Scientist: The surface this nanobody covers combines helices, a strand and loops, with many acidic side chains among its hydrophobic patches. It belongs to a P-loop containing nucleoside triphosphate hydrolase from Asteroideae.

The target is: MIGIWGMGGGGKTTLARAVYVHISTYFDCKSFIENVSEASKKFGLKELQEQVLSDVLYDENIYVKSVSDGKNLMKKILPSRKVLVVLDDVDDIEQLEALAGGPNWFTPGSKIIITTRDTHVLVAHHVKFIYNIN

The starting binder is: QVQLQESGGGLVQAGGSLRLSCAASGTITSRNVMGWYRQAPGKERELVAGIKNDRWIVYADSVKGRFTISRDNAKNTVYLQMNSLKPEDTAVYYCAVDLVTSLPITDNASYWGQGTQVTVSS

Backbone model:
């Protein structure tokens, strides 16, 4: 996992979008969830899990019963594919636990990019590579 | 490449209504996000409404209950029905398509229209 950290207005989202576009052709599947902090409040975490799975499976009819069910389903599905997942503007460890819970969710060729204004979230989630862009 | 053509702007009295349309040409799918943004003189461009499909719709707080976004995938067209218009709704309205984000909560877009002027007189 790769963490990008910086204060608001530091271009974290712009950088993440540019990287996503540049490298996406090297992956089987891709998902970009912009503004996870706001999206989780407006839609809910299980709905974000549904969208990540929908992007990976190319299926708009994904249903997740609960956040716990979504975690189990993601752990089962994500390792079978080389995926690029971007989680932008994460502000709570629960968001990372729900959407990218650990390295065993992914095959070694997959790449997970996390942007945040709060580096404590990255440290608490044991993200190995953390970059400050300010 | 995607090209966007807005229409339906104009001058309207406060309390009136307008319907904006934006036709997209080029390669987009029902999975891509479309939206309406606006920029008033001296202000930053802001999201007015975003849509992926009937399940994934977002509105700015300032327009909730007054504006309705909709999408016709067969025509690759997005609409903005603007009711109960106020002078503070005066702006250039931009249609946008994003090929990156999976949900319509974004201040960014891959392609932008040229904009259509909406003027609400008091």
């Amino acid at each position: 996992m790769i963490g990008i950290w910086g204060m608001g207005g530091g271009g974290k989202t712009t950088l993440a979008r540019a990287v996503y576009v540049h490298i996406s052709t090297y992956f089987d599947c891709k998902s970009f969830i912009e503004n996870v902090s706001e999206a989780s409040k407006k839609f809910g975490l299980k709905e974000l899990q549904e969208q990540v799975l929908s992007d990976v499976l190319y299926d708009e009819n994904i249903y997740v019963k609960s956040v716990s069910d979504g975690k189990n389903l993601m752990k089962k599905i994500l390792p079978s594919r080389k995926v690029l997942v971007v989680l932008d503007d994460v502000d709570d460890i629960e968001q990372l636990e729900a959407l990218a819970g650990g390295p065993n969710w992914f095959t070694p060729g997959s790449k997970i990019i996390i942007t945040t204004r709060d580096t404590h979230v990255l440290v608490a989630h044991h993200v190995k590579f953390i970059y400050n862009i300010n | 490449q995607v090209q966007l053509q807005e229409s339906g702007g104009g001058l309207v009295q406060a309390g009136g209504s307008l319907r904006l349309s934006c036709a997209a040409s080029g390669t987009i799918t029902s999975r891509n996000v479309m939206g309406w943004y606006r920029q008033a003189p001296g202000k930053e461009r802001e999201l007015v409404a975003g849509i992926k499909n009937d399940r994934w719709i977002v509105y700015a707080d300032s327009v909730k209950g007054r504006f309705t976004i909709s999408r016709d995938n067969a025509k690759n067209t997005v609409y903005l029905q603007m009711n109960s218009l106020k002078p503070e709704d005066t702006a250039v309205y931009y249609c946008a398509v994003d090929l990156v984000t999976s949900l319509p909560i974004t201040d960014n877009a891959s392609y932008w229209g040229q904009g259509t002027q909406v003027t609400v007189s008091s």

How do they meet?

Colleague: The structures are computed, and every effect I describe rests on a structure prediction model's scoring of the interface, not on measurement. Numbering runs sequentially along each chain, without an antibody scheme.

The binder's CDR1 loop pairs Arg31 with target Asp55 and Glu60. CDR2 lies against target Phe43, Glu47, Glu50 and Gln51, while CDR3 follows the target strand around Phe32 and Glu34. Each variant is made from the best binder so far, the parent, and compared with it.

Scientist: What happens with p.Val100Ile, p.Asp107Gly and p.Ser110Tyr in CDR3?

Colleague: The variant ranks far lower. Ile100 keeps valine's contacts with target Arg17, Tyr20 and Phe32 and adds Val21, while binder positions 107 and 110 hardly engage before or after. Elsewhere, binder Val58 loses target Phe43, but these modest shifts don't explain the drop.

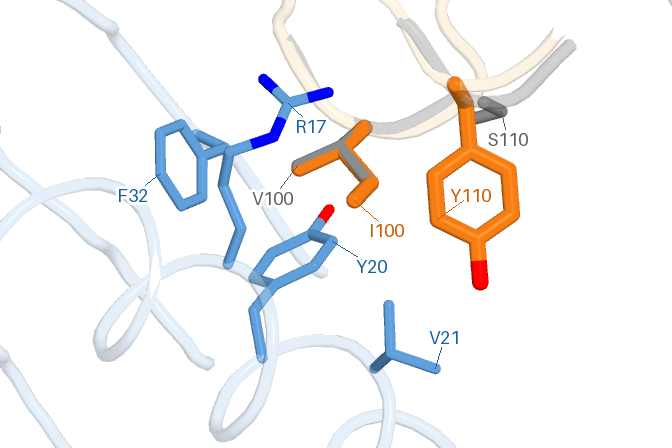
Binder p.Val100Ile and p.Ser110Tyr, old side chains gray and new ones orange, with target Arg17, Tyr20, Val21 and Phe32 in blue. Only one of the repeated predictions is pictured each time, with dashes for its possible hydrogen bonds; the text follows the consensus of the predictions, so the two can differ.

Scientist: And p.Val58Asn in CDR2, with p.Thr106Ser and p.Ser110Phe in CDR3?

Colleague: Predicted affinity decreases sharply, and the binder has no reliable placement. In the parent, Val58 rests on target Phe43, and Thr106 both packs against and hydrogen-bonds to target Glu34. I can't tell which mutation is responsible.

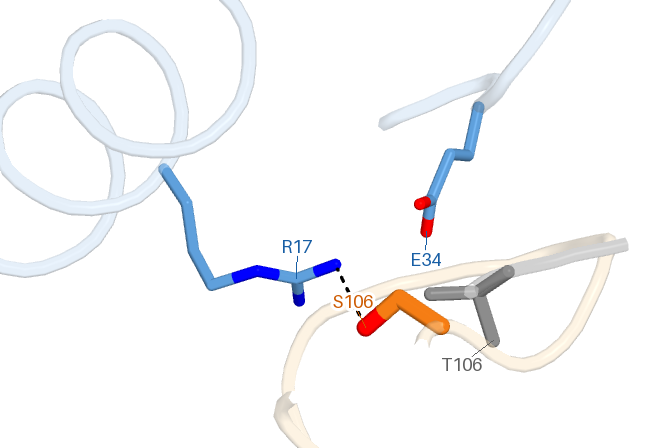
Binder p.Thr106Ser beside target Arg17 and Glu34.

Scientist: What about p.Arg31Asn, p.Trp56Phe and p.Thr106Ser, one in each CDR?

Colleague: That ranks lower. Neutral Asn31 loses arginine's salt bridges to target Asp55 and Glu60 and its hydrogen bonds to Ser54, a plausible cost. Phe56 preserves tryptophan's packing on target Phe43 and Glu47. Ser106 still hydrogen-bonds to target Glu34, though binder Asn108 stops doing so.

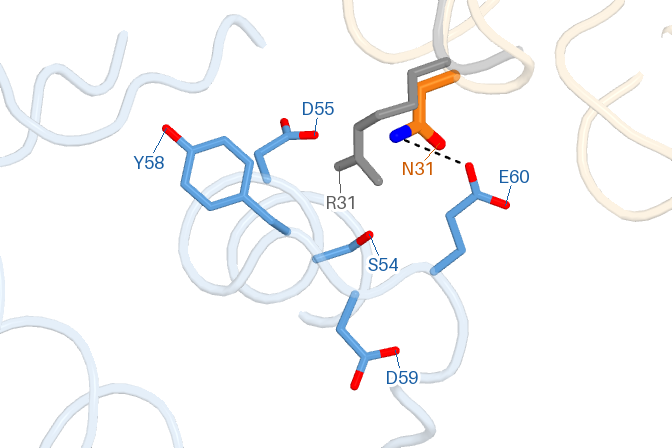
Binder p.Arg31Asn near target Ser54, Asp55 and Glu60.

Scientist: Suppose CDR3 takes p.Val100Ala, p.Thr106Tyr and p.Asn108Tyr.

Colleague: It ranks much lower, with no trustworthy pose. Alanine offers less surface to the target patch around Tyr20, and two bulky rings may not fit where threonine and asparagine hydrogen-bond to target Glu34.

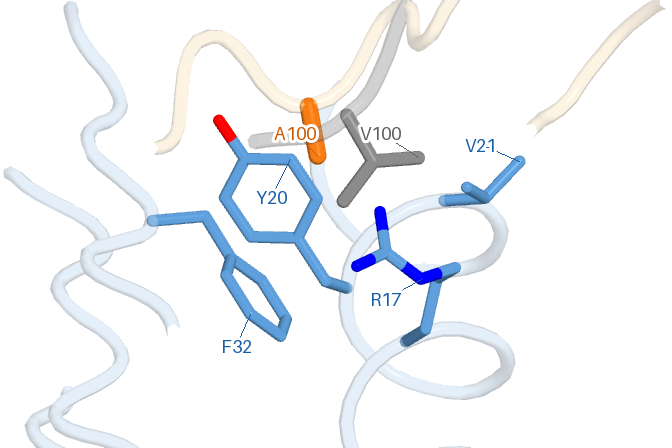
Binder p.Val100Ala with target Arg17, Tyr20, Val21 and Phe32.

Scientist: How do the CDR3 neighbours p.Thr101Val and p.Ser102Asn fare?

Colleague: There is a large decrease in predicted affinity, and the pose is uncertain. The parent's Thr101 only grazes the target, but Ser102 pairs backbone to backbone with target Phe32 and hydrogen-bonds to Asp55. Asparagine may not reproduce the small hydroxyl's geometry.

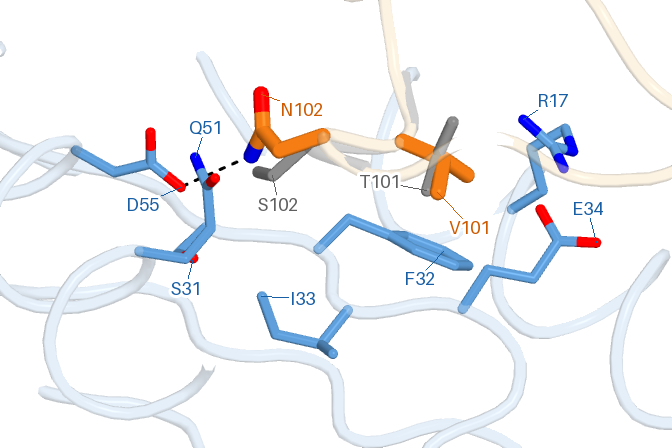
Binder p.Thr101Val and p.Ser102Asn near target Phe32, Glu34 and Asp55.

Scientist: What do p.Arg31Lys and p.Ser102Lys do?

Colleague: Together they rank far lower, leaving no dependable model of the complex. Lys31 keeps the charge but lacks arginine's branched hydrogen-bonding head. Lys102 may be too long for serine's place beside target Gln51 and Asp55.

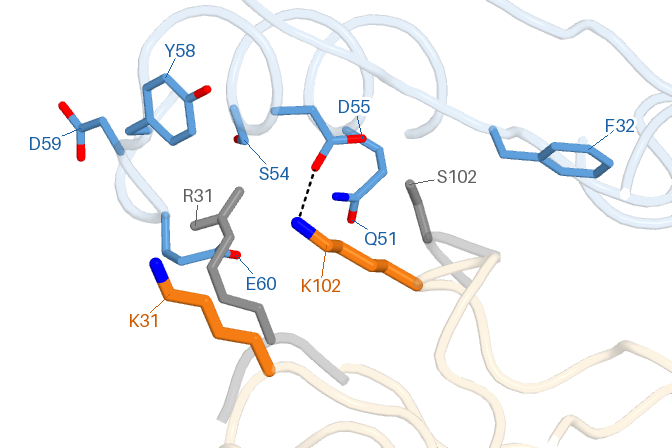
Binder p.Arg31Lys and p.Ser102Lys with target Phe32, Gln51, Asp55 and Glu60.

Scientist: And p.Trp56Arg in CDR2, with p.Val100Ile and p.Ile105Thr in CDR3?

Colleague: This variant ranks higher and becomes the parent. Arg56 trades packing on target Phe43 and Glu47 for a salt bridge to Glu50 and a hydrogen bond to Gln51. Thr105 gives up some of isoleucine's packing, but keeps target Ala39 and Phe43 and hydrogen-bonds to the Glu34 backbone. Ile100 again reaches target Val21.

Binder Lys52 also gains a salt bridge to target Glu60, while binder Arg31 shifts from target Ser54 and Asp55 toward Tyr58. Better polar matching probably helps, though no mutation is isolated.

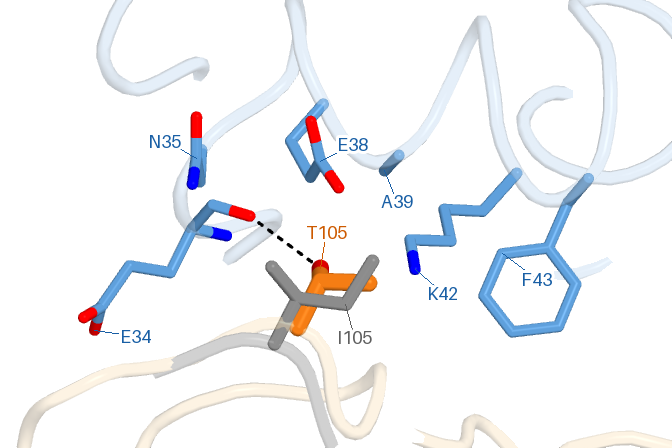
Binder p.Ile105Thr among target Glu34, Asn35, Ala39 and Phe43.

Scientist: What comes of p.Val58Asn in CDR2 and p.Leu103Met in CDR3?

Colleague: Predicted affinity increases, so both carry forward into a new parent. Where Val58 only leans on target Lys42, Asn58 adds a hydrogen bond to it and touches Phe43. Met103 retains leucine's contacts with target Ile33, Leu48 and Gln51 and also reaches Phe43. Its longer, flexible chain may fill that largely hydrophobic patch better, but either mutation could account for the gain.

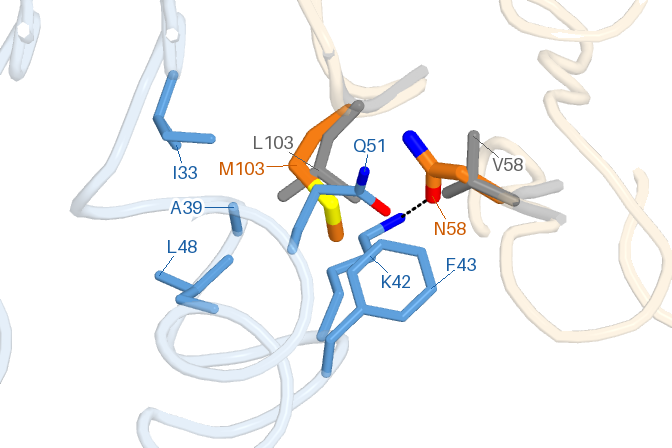
Binder p.Val58Asn and p.Leu103Met with target Ile33, Lys42, Phe43 and Leu48.

Scientist: On that parent, what about p.Arg31Asn, p.Arg56Phe and p.Thr106Ser?

Colleague: They rank far lower. The parent's Arg31 now pairs with target Asp55 and Glu60, and its Arg56 with target Glu47 and Glu50. Asn31 manages a hydrogen bond and Phe56 packs, but those salt bridges vanish, as do binder Lys52's. Ser106 keeps threonine's contacts, so lost charge pairing seems the likelier cause.

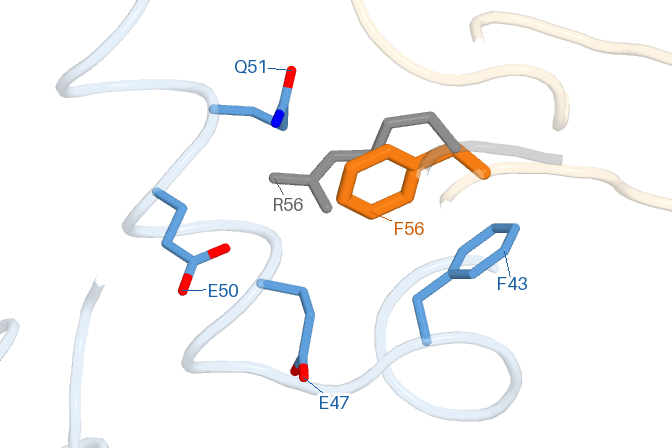
Binder p.Arg56Phe beside target Phe43, Glu47, Glu50 and Gln51.

Scientist: Take p.Arg56Ser, p.Asn58His and p.Ile100Phe.

Colleague: Predicted affinity decreases greatly, and the new contacts can't be read reliably. Serine cannot supply Arg56's salt bridges, histidine may disturb the hydrogen bond to target Lys42, and phenylalanine may fit poorly against target Tyr20 and Phe32.

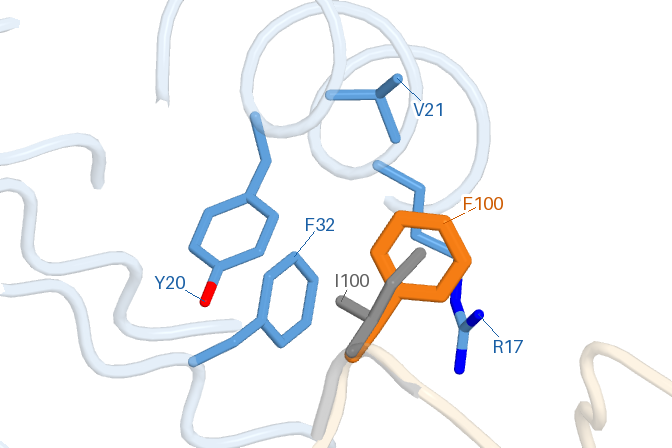
Binder p.Ile100Phe with target Arg17, Tyr20, Val21 and Phe32.

Scientist: How about p.Asn53Leu in CDR2, with p.Asp98Gln and p.Ser110Asn in CDR3?

Colleague: That ranks much lower, without a settled pose. The parent's Asn53 and Ser110 are peripheral, whereas Asp98 forms a salt bridge with target Arg17. Losing it may outweigh any relief of repulsion from nearby target Glu34.

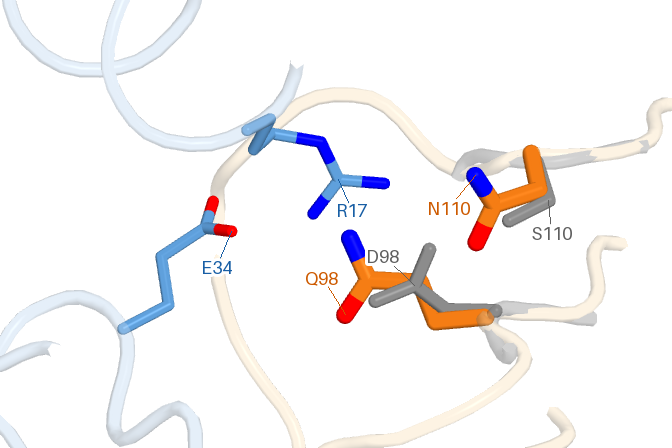
Binder p.Asp98Gln and p.Ser110Asn, overlaid on the parent's pose, near target Arg17 and Glu34.

Scientist: And three in a row in CDR3, p.Thr105Arg, p.Thr106His and p.Asp107Gly?

Colleague: A steep decrease in predicted affinity follows, and placement is doubtful. Both parent threonines hydrogen-bond to target Glu34, Thr105 through that residue's backbone. Arginine and histidine may be too large for such close work, and glycine could loosen the loop.

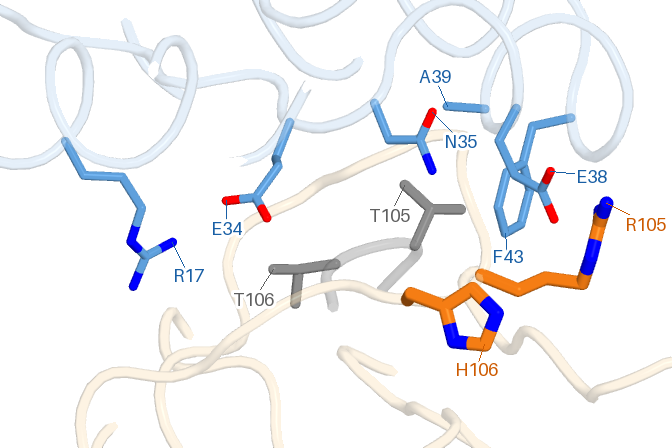
Binder p.Thr105Arg and p.Thr106His, overlaid on the parent's pose, near target Glu34, Asn35 and Phe43.

Scientist: What of p.Ile57Ser in CDR2, with p.Ile100Leu and p.Ser102Gly?

Colleague: The variant ranks far lower and has no convincing pose. Glycine removes the hydroxyl that bonds to target Asp55, and leucine changes the branching against the target's Tyr20 patch. Binder Ile57 only brushes target Phe43, so its part is unclear.

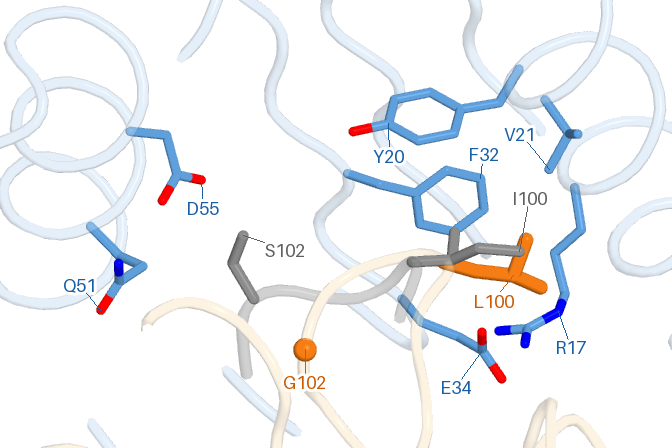
Binder p.Ile100Leu and p.Ser102Gly, overlaid on the parent's pose, with target Tyr20, Phe32 and Asp55.

Scientist: Consider p.Asn53His and p.Arg55Lys in CDR2, plus p.Ile100Trp.

Colleague: Predicted affinity decreases substantially. Binder Arg55 pairs with target Glu50, hydrogen-bonds to the Glu60 backbone and rests on Tyr63. Lysine keeps none of this, suggesting that charge alone isn't enough. Trp100 touches target Tyr20 and Val21 but loses Arg17 and Phe32, while binder position 53 stays marginal.

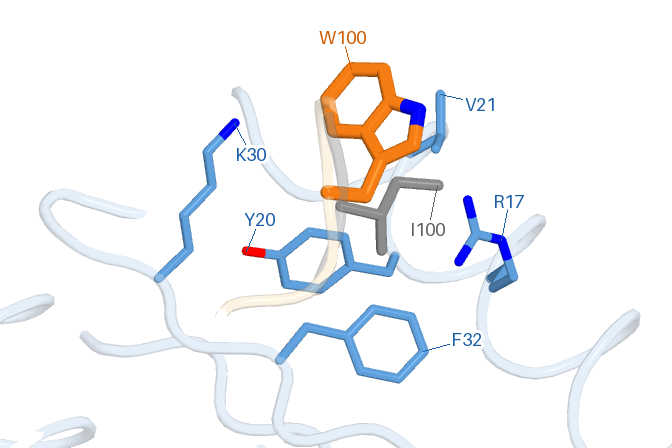
Binder p.Ile100Trp with target Arg17, Tyr20, Val21 and Phe32.

Scientist: What happens with p.Arg55Asn and p.Asp107Met?

Colleague: The pair ranks lower. Asn55 makes no lasting contact, and Met107, like aspartate, merely skims target Glu34. The loss of arginine's reach to target Glu50, Glu60 and Tyr63 is the likelier explanation.

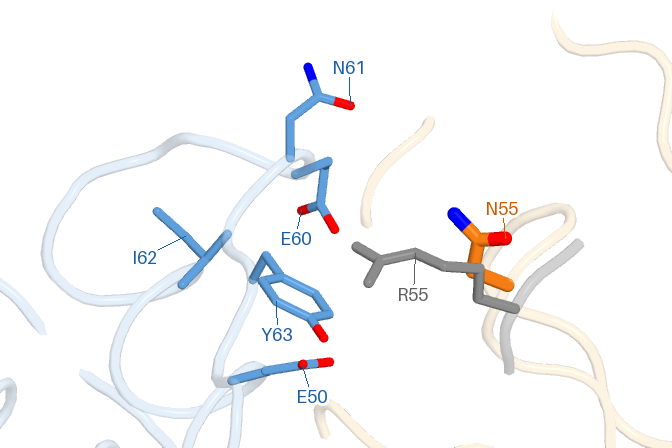
Binder p.Arg55Asn near target Glu50, Glu60 and Tyr63.

Scientist: And restoring two starting residues, with p.Arg56Trp and p.Thr105Ile?

Colleague: Predicted affinity decreases. Trp56 packs against target Phe43, Glu47 and Gln51 but forms no salt bridges. Ile105 touches more residues than threonine but loses the hydrogen bonds to target Glu34 and Asn35. With binder Ile100 unchanged, this supports Arg56 and Thr105 as a pair, without separating them.

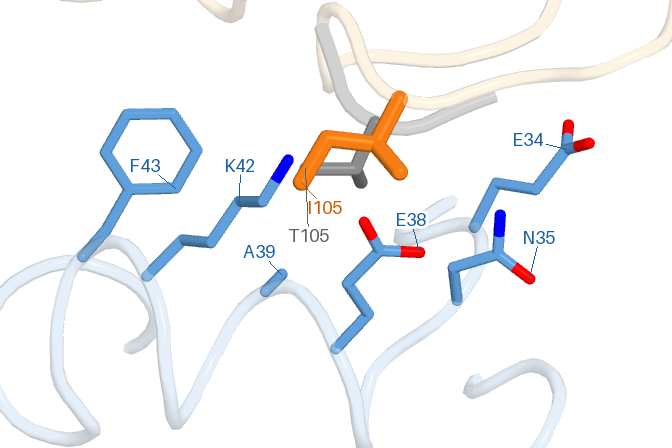
Binder p.Thr105Ile among target Glu34, Asn35, Ala39 and Phe43.

Scientist: How do p.Ser102Ile and p.Asp107Leu compare?

Colleague: They rank much lower. Ile102 keeps the backbone pairing with target Phe32 but puts hydrocarbon against Asp55 in place of a hydrogen bond, probably a poor trade. Binder Thr105 also loses its bond to the target Glu34 backbone. Position 107 remains peripheral.

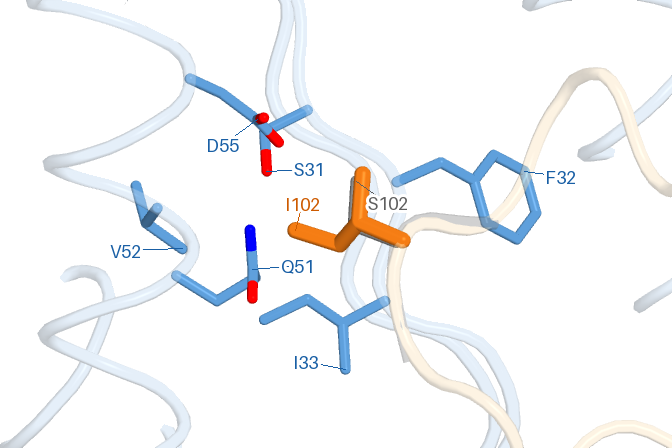
Binder p.Ser102Ile beside target Phe32, Ile33, Gln51 and Asp55.

Scientist: What about p.Ile100Phe, p.Ser102Trp and p.Ser110Arg?

Colleague: Predicted affinity decreases sharply, with no credible pose. Two large rings may crowd CDR3 away from target Phe32, and tryptophan lacks serine's hydroxyl for target Asp55. The role of binder Arg110 is unresolved.

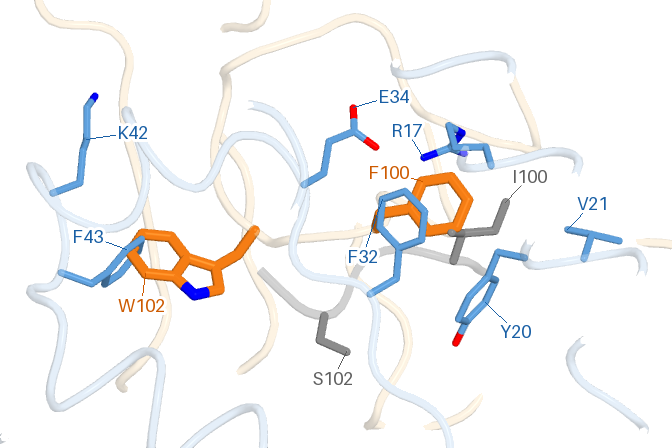
Binder p.Ile100Phe and p.Ser102Trp, overlaid on the parent's pose, near target Tyr20, Phe32 and Glu34.

Scientist: Which design ranks highest overall?

Colleague: The one carrying p.Trp56Arg, p.Val58Asn, p.Val100Ile, p.Leu103Met and p.Ile105Thr. It ranks far higher than the start, and its interface is predicted with confidence.

Its sequence is: QVQLQESGGGLVQAGGSLRLSCAASGTITSRNVMGWYRQAPGKERELVAGIKNDRRINYADSVKGRFTISRDNAKNTVYLQMNSLKPEDTAVYYCAVDLITSMPTTDNASYWGQGTQVTVSS

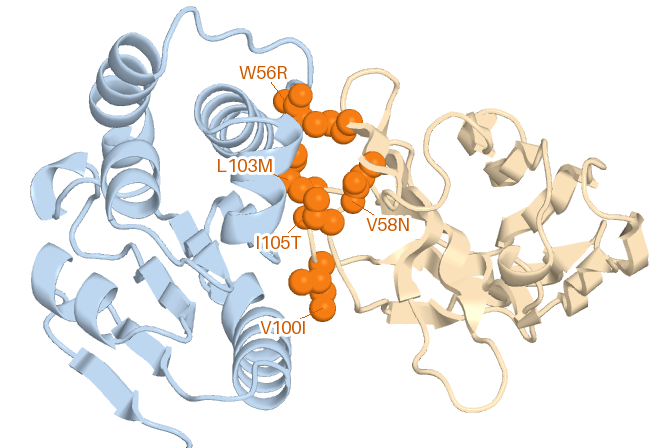
The final complex, target pale blue and binder pale orange, with side chains that differ from the start as orange spheres.

Scientist: So what does this target want from a binder?

Colleague: The predictions favor positive charge facing target Glu47, Glu50, Asp55 and Glu60, supplied by binder Arg31, Lys52, Arg55 and Arg56. Binder Asp98 provides the opposite pairing with target Arg17.

Along the target strand, they favor small polar binder residues: Ser102 by target Phe32 and Asp55, and Thr101, Thr105, Thr106 and Asn108 around target Glu34. Medium-sized hydrophobic side chains cover the patches, with Ile100 on target Tyr20 and Val21, and Met103 on target Ile33, Phe43 and Leu48. Binder Asn58 adds a hydrogen bond to target Lys42.

They argue against replacing the interface arginines, even with lysine, against changing Ser102, and against rings at binder positions 100 and 106. Every variant combines mutations, so these preferences are inferred from patterns, and real binding remains unknown.